The surface this nanobody covers is a mostly helical face of a DUF4404 domain-containing protein from Oceanospirillaceae, where acidic and amide side chains lie alongside a few hydrophobic ones. Every structure and binding outcome here is computed, and nothing has been measured.

Target: MPETAIKEQLQALHQALGEHPELDNETKQLMQQVAQDIENMEQGDASDIAAGLKEQVIHFDNDHPTLAAVVRQIIDTLGRIGV

Starting nanobody: EVQLVESGGGLVQPGGSLRLSCAASGFLSYMLRYIHWVRRAPGKGEELVARIYQSRGETYYADSVKGRFTISADISKNTAYLQMNSLRVEDTAVYYCARATLGTFYSPDVSYFQHWGQGTLVTVSS

The predicted pose of the binder on its target:
């Protein structure tokens, strides 16, 4: 179920953020806010949040590949929820 | 570099109008769909003035400003607005735009707001 998958993926996101101490605090806080938004969103919000994450994830590809992978899983799941 | 910057404040006579802007940088594009305006008048605490949930077409206005103020957002410009008409001396305050997460979006408690601008002063005086 997409709702079960998104909870697991948010746990993975929190873990990935903790594994990247080199990320600036603003980026960590922004991703933590995204996680809280996803936890509390309505179905109609999912595509807007996914679009925002797509804008951000490309900046993680080279330096934070584990974080980028988790964020891309979240984007994919949000795309399914927003249908 | 996550930042909210308010502008458009100034001195205006009672009955006048001002439009405040809230420019966002470093935010994800969706985040301006969920924004609040708060004011702090001299000697008073914070008052939630307006909020917008743009994707649902929902707005809220404090009773003290209802019918006179209009909140909007232009996502393509990464900017939120507060149009203030029929200004009164009681509207004198520093105005802030602020964001809470969706879990606390509808709360009247401003302690949940995680991002604040530096504010813009509106003075309504003869």
């Amino acid at each position: 179920m997409p709702e079960t998958a998104i909870k697991e993926q948010l746990q993975a996101l929190h873990q990935a953020l903790g594994e990247h101490p080199e990320l600036d605090n603003e980026t960590k806080q922004l991703m933590q806010q995204v996680a809280q938004d996803i936890e509390n969103m309505e179905q109609g919000d999912a595509s807007d949040i996914a679009a925002g994450l797509k804008e951000q994830v490309i900046h993680f590809d080279n330096d934070h590949p584990t974080l980028a992978a988790v964020v891309r899983q979240i984007i994919d799941t949000l795309g399914r929820i927003g249908v | 570099e996550v930042q909210l910057v308010e502008s458009g404040g100034g001195l205006v006579q009672p009955g006048g109008s001002l439009r405040l802007s809230c420019a966002a940088s470093g935010f994800l594009s969706y985040m301006l769909r969920y924004i609040h305006w708060v004011r702090r008048a001299p000697g008073k605490g914070e008052e939630l003035v307006a909020r917008i949930y743009q994707s649902r077409g929902e707005t809220y206005y404090a009773d003290s400003v209802k019918g006179r103020f209009t909140i909007s957002a232009d996502i393509s410009k990464n900017t939120a607005y507060l149009q203030m008409n029929s200004l009164r001396v009681e509207d004198t305050a520093v105005y802030y735009c602020a964001r809470a997460t969706l879990g606390t979006f509808y709360s009247p408690d401003v302690s949940y707001f995680q991002h604040w601008g530096q504010g813009t002063l509106v003075t309504v005086s003869s």

Numbering is sequential along each chain, with no antibody scheme. Each candidate makes its swaps on the current lead, which at first is the starting nanobody.

I'd call G103I a heavy loser for predicted binding. This CDR3 glycine only grazes target N40, and with isoleucine there is no reliable bound pose. A β-branched side chain may restrict the loop's shape or fit poorly beside the target's amides.

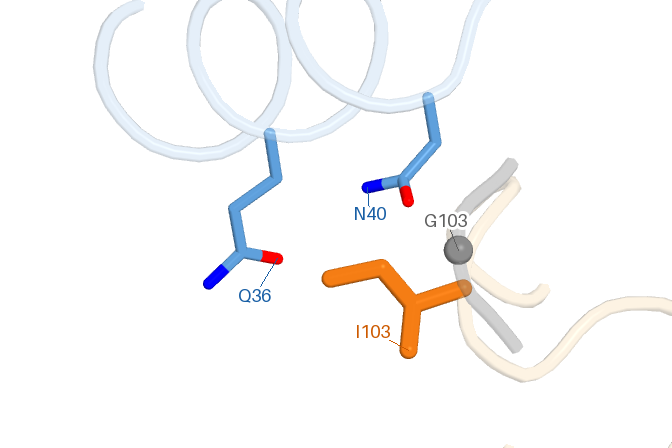
G103I near target Q36 and N40, with the old residue gray, the new one orange and the target's residues blue. These views use one predicted model apiece and draw its polar contacts as dashes; the discussion ignores those that don't recur across predictions.

For T104Y, the predicted change in binding is an increase, and it becomes the current lead. Neither side chain at this CDR3 position touches the target steadily. Elsewhere, binder L28 gains packing against target L53, while binder H115 stops packing against target Q33. The benefit looks indirect, perhaps through loop shape.

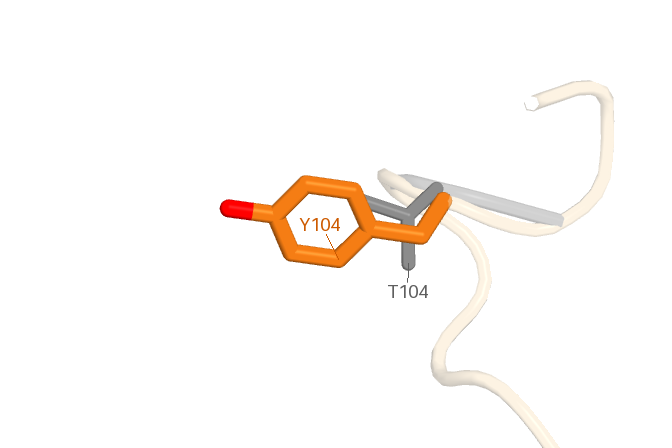
T104Y, with no target residue close enough to draw.

Y30R+M31D versus the current lead: much weaker in the prediction. In CDR1, Y30 lies against target V34, D37, D48 and I49 and hydrogen-bonds to D37, while binder M31 rests on target L30. The candidate has no dependable pose. Putting charges on these hydrophobic contacts is a likely cause, though the blame can't be divided.

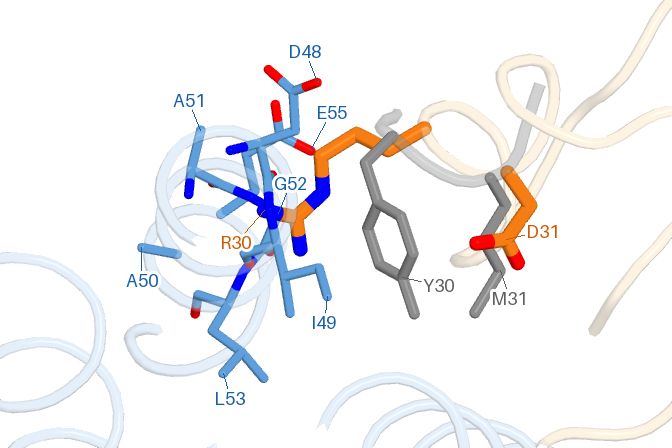
Y30R+M31D laid onto the earlier pose, near target D48, I49, G52 and L53.

What L102F does, basically, is cut predicted binding sharply. The CDR3 leucine touches target D37, N40 and M41, with a backbone hydrogen bond to D37. Phenylalanine reaches target D45 and I49 but gives up N40 and that bond, and binder V2 and S55 lose hydrogen bonds too. In this setting, the larger ring may shift how the nanobody sits.

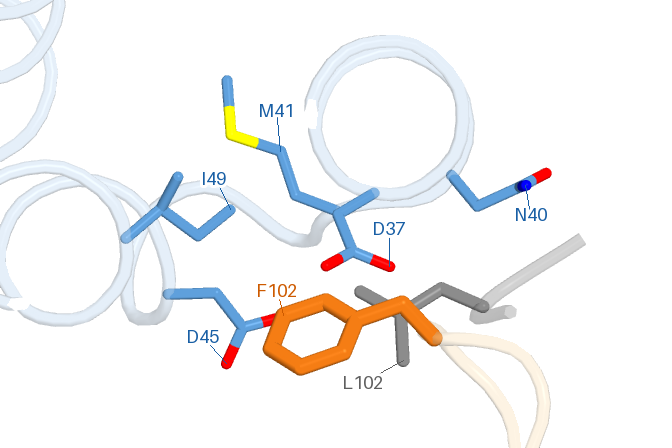
L102F among target D37, N40, M41, D45 and I49.

With S29A+E58I+G103P, affinity is expected to fall steeply. Alanine removes the CDR1 hydroxyl at a position that hydrogen-bonds to target E55, and proline stiffens CDR3 beside target N40. Binder E58, in CDR2, has no steady contact to lose. No convincing complex forms, and any of the three could be responsible.

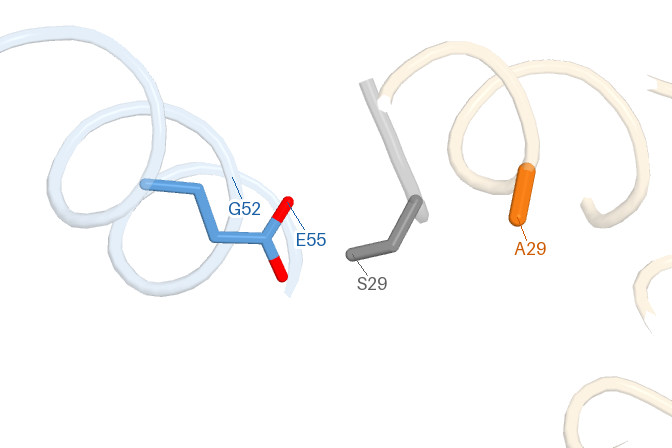
S29A laid onto the earlier pose, beside target G52 and E55.

I'd call Q54A+E58I+Y112L a big loss for modelled binding. None of these CDR2 and CDR3 positions holds the target before or after. Yet binder V2 and S55 lose their hydrogen bonds to target E26 and D45, and binder L28 leaves target L53. The swapped residues may help support the loops, but direct contacts don't explain it.

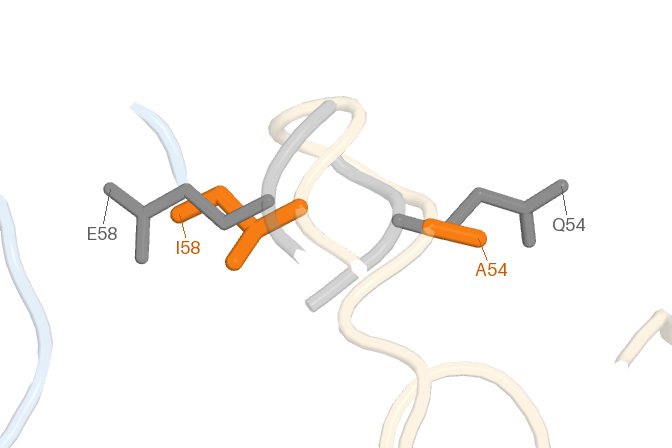
Q54A and E58I, with no target residue near enough to show.

The computed change for L28H+R33H+R99N is a large decrease in binding. In CDR1, L28 covers target L30, G52 and L53. Binder R33 forms a salt bridge with target D48, and CDR3's R99 forms one with target D37 while hydrogen-bonding to target Q33. Giving up a hydrophobic contact and both positive charges together plausibly explains why no pose is trustworthy.

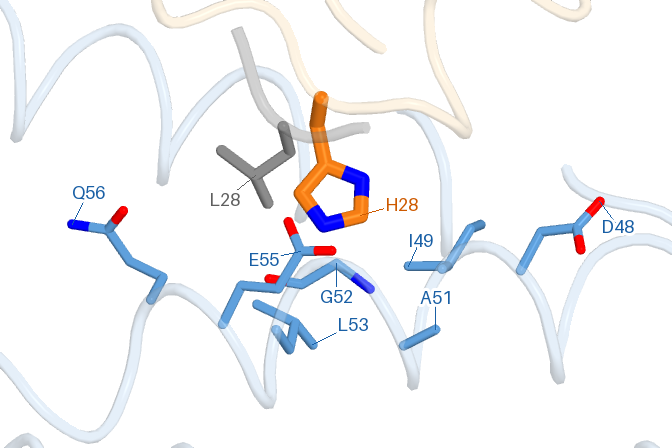
L28H laid onto the earlier pose, near target G52, L53, E55 and Q56.

Y53K versus the current lead: about equivalent in predicted binding, so it isn't kept. The CDR2 tyrosine packs against and hydrogen-bonds to target D45, whereas lysine makes salt bridges to target E42 and D45. That suits an acidic patch, but the changes elsewhere may cancel out: binder Y34 gains a hydrogen bond to target D48, for example, while binder T101 loses one to target Q36.

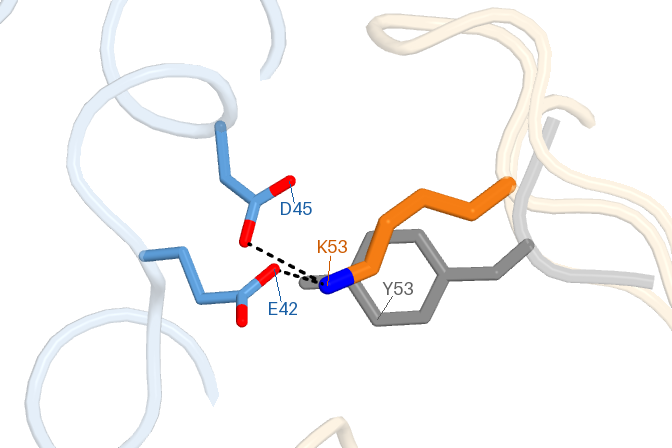
Y53K beside target E42 and D45.

What Y34L does is leave predicted binding roughly as it was, and the lead stays. Leucine drops this CDR1 position's hydrogen bond to target D45, and binder Y30 comes away from target V34. The bond seems dispensable, perhaps because binder Y53 and S55 also engage that aspartate.

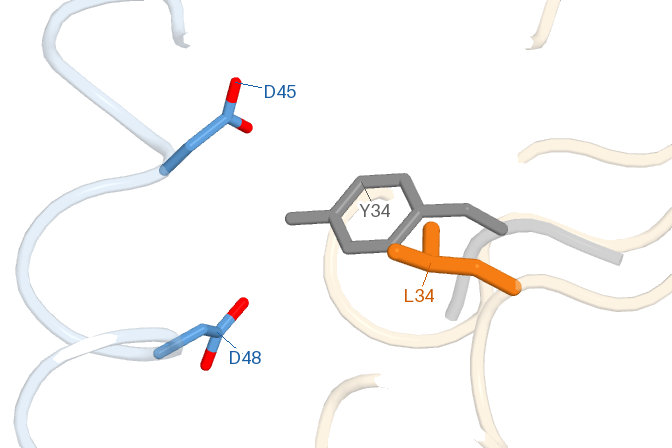
Y34L near target D45 and D48.

With R56F, expect affinity to drop a long way. The CDR2 arginine lies against target E42 and forms a salt bridge with it, while the phenylalanine version finds no reliable placement. A neutral ring probably makes a poor partner for this carboxylate.

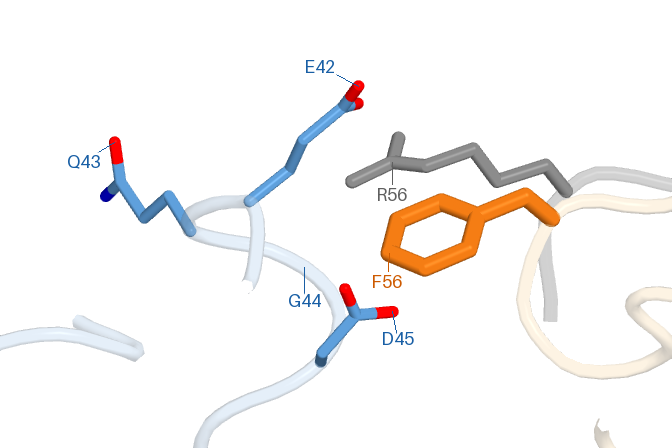
R56F laid onto the earlier pose, by target E42, Q43, G44 and D45.

I'd call R99Y a loser by a wide predicted margin. From CDR3, arginine hydrogen-bonds to target Q33 and pairs with the charge of target D37. Tyrosine can donate a hydrogen bond but can't supply a positive charge, which may be why the pose becomes uncertain.

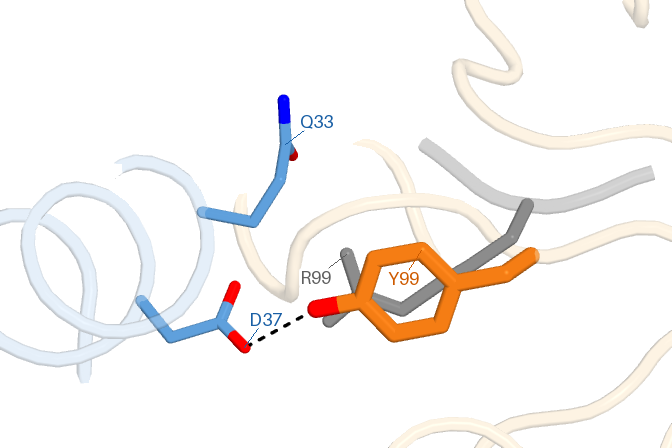
R99Y next to target Q33 and D37.

For Y34R+R56N+H115Y, the modelled change in binding is a decrease. Binder R34 turns a hydrogen bond to target D45 into a salt bridge, but binder N56 loses the hold on target E42. In CDR3, Y115 packs against target Q33 where histidine hydrogen-bonded. Losing the arginine at 56 is a reasonable suspect given R56F, though it isn't isolated here.

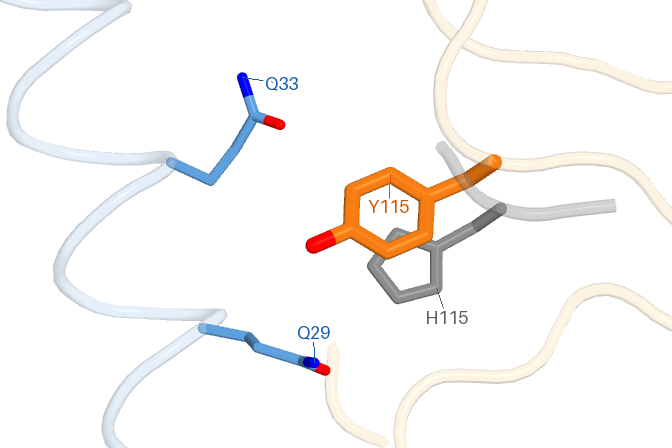
H115Y near target Q29 and Q33.

Y53F versus the current lead: far weaker, as computed. Without its hydroxyl, the ring leaves target D45 for target D48, and binder Y34 also loses its hydrogen bond to D45. Since lysine is tolerated here, I'd infer that this acidic spot disfavors a purely hydrophobic side chain.

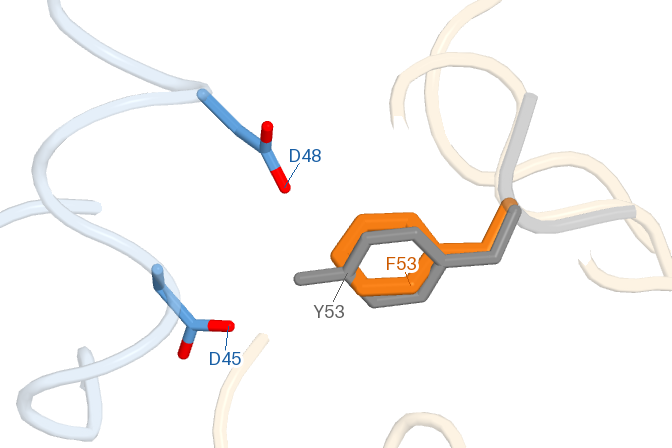
Y53F near target D45 and D48, with the old binder laid onto the new pose.

Basically, Y30M reduces predicted binding drastically. Tyrosine spans target V34, D37, D48 and I49 and hydrogen-bonds to D37, while methionine yields no settled pose. This single swap suggests that hydrophobicity alone is insufficient, and that the ring, its hydroxyl or both matter.

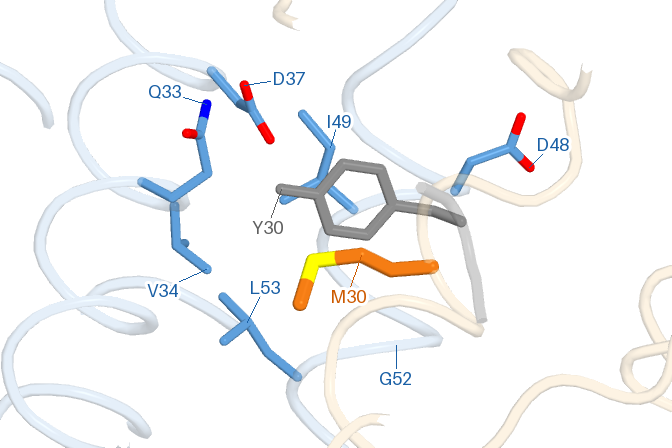
Y30M among target V34, D37, D48 and I49.

With R33K+L102F+G103K, affinity is expected to rise, and this becomes the current lead. Binder K33 keeps the packing and salt bridge with target D48. Binder F102 adds target D45 while retaining D37, N40, M41 and the backbone hydrogen bond. Binder K103 lies along target Q36 and N40, where glycine hardly reached.

L102F alone was strongly unfavorable, so its effect apparently depends on its companions. Lysine at 103, flexible and unbranched unlike isoleucine, may help seat the loop so that the ring fits.

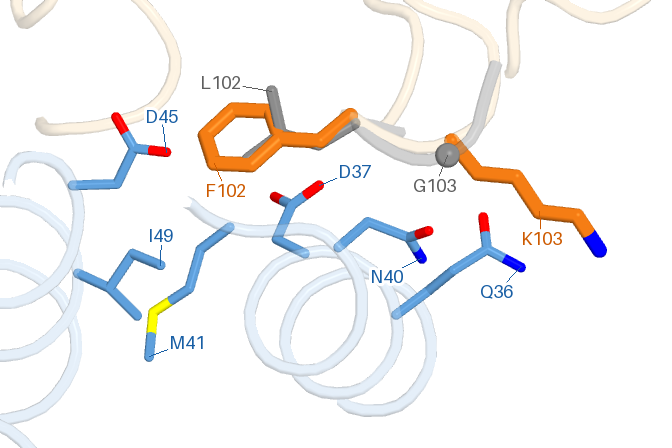
L102F and G103K against target Q36, D37, N40, M41 and D45.

I'd call Y30N+K33N+F102R a severe loss for predicted binding. It removes the binder's ring over target D37 and I49 and its salt bridge to target D48, and puts a charge where phenylalanine meets target M41. No credible pose remains, probably because several supports go at once.

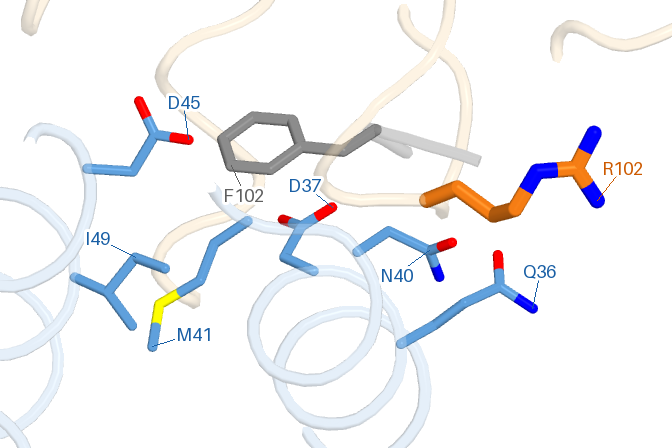
F102R laid onto the earlier pose, near target D37, N40, M41 and D45.

The predicted change for Y30T+S55D is a steep decrease in binding, with no well-defined complex. Threonine is likely too short to replace tyrosine's packing and its bond to target D37. In CDR2, aspartate replaces a serine that hydrogen-bonds to target D45, potentially bringing like charges together. Either could do the damage.

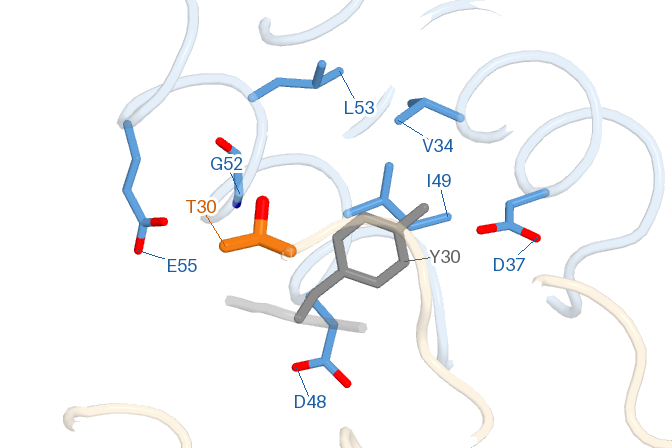
Y30T laid onto the earlier pose, near target V34, D37, D48 and I49.

Y53N+Q114H versus the current lead: stronger in the prediction, so both swaps carry forward. Binder N53 gives up tyrosine's contacts with target D45, and CDR3's H114 rests on target Q33 as glutamine did. Binder R56 gains a salt bridge to target D45, although binder Y34 and S55 lose hydrogen bonds and K33 loses some packing. The smaller polar residue at 53 may give the arginine room, but neither swap is tested alone.

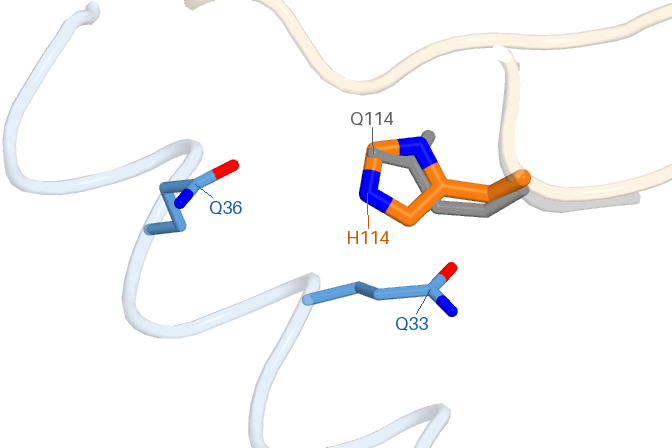
Q114H beside target Q33 and Q36.

What F102L+K103G does is greatly reduce modelled binding. Restoring the original CDR3 pair loses packing against target D45 and Q36. The salt bridge from binder R56 to target D45 also goes, as does the hydrogen bond from binder R99 to target Q33. Since binder K33 stays, this supports the value of F102 and K103 as a pair, without separating them.

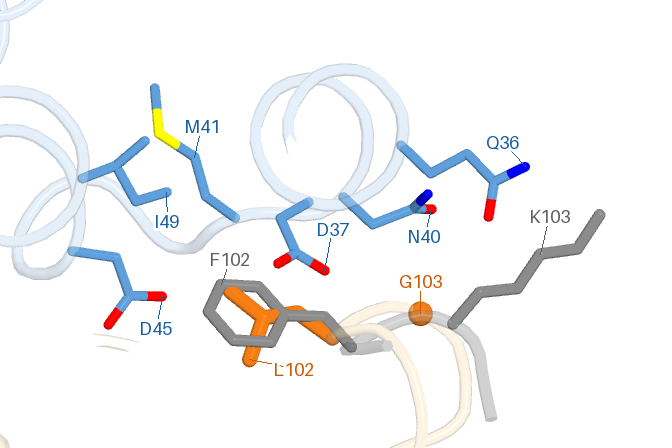
F102L+K103G near target Q36, D37, N40, M41 and D45.

The best design overall carries R33K+Y53N+L102F+G103K+T104Y+Q114H. It is predicted to bind far better than the start, with a confidently modelled interface.

Final nanobody: EVQLVESGGGLVQPGGSLRLSCAASGFLSYMLKYIHWVRRAPGKGEELVARINQSRGETYYADSVKGRFTISADISKNTAYLQMNSLRVEDTAVYYCARATFKYFYSPDVSYFHHWGQGTLVTVSS

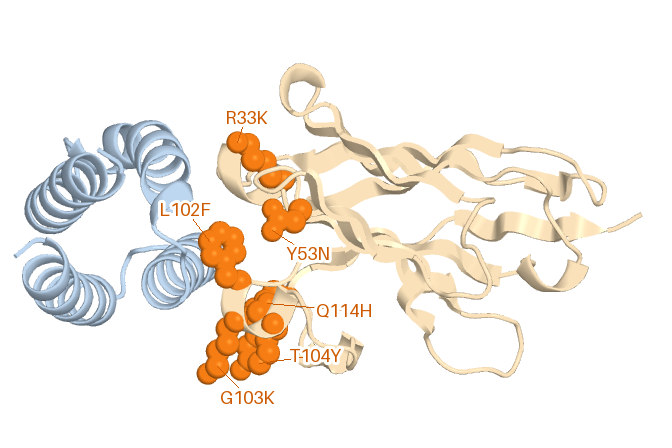
The final complex, with the target pale blue, the binder pale orange and side chains that differ from the start as orange spheres.

The predictions favor a binder that combines aromatic packing with positive charges facing the target's acids. In CDR1, that means tyrosine at 30 over target D37, D48 and I49, flanked by hydrophobic L28 and M31 on target L30, and a basic residue at binder position 33 for target D48. In CDR2, they favor arginine at 56 for target E42 and D45, with a polar group at binder position 53. In CDR3, they favor arginine at 99 near target Q33 and D37, and phenylalanine at 102 together with lysine at 103 across target Q36 to D45. Tyrosine at 104 helps without a steady contact of its own, while binder position 34 can spare its hydrogen bond.

On the binder, they argue against replacing Y30, trading R56 or R99 for an aromatic, putting phenylalanine at 53 or isoleucine at 103, and introducing F102 by itself. Even loop positions that don't touch the target deserve care, since swapping several together can sharply weaken predicted binding.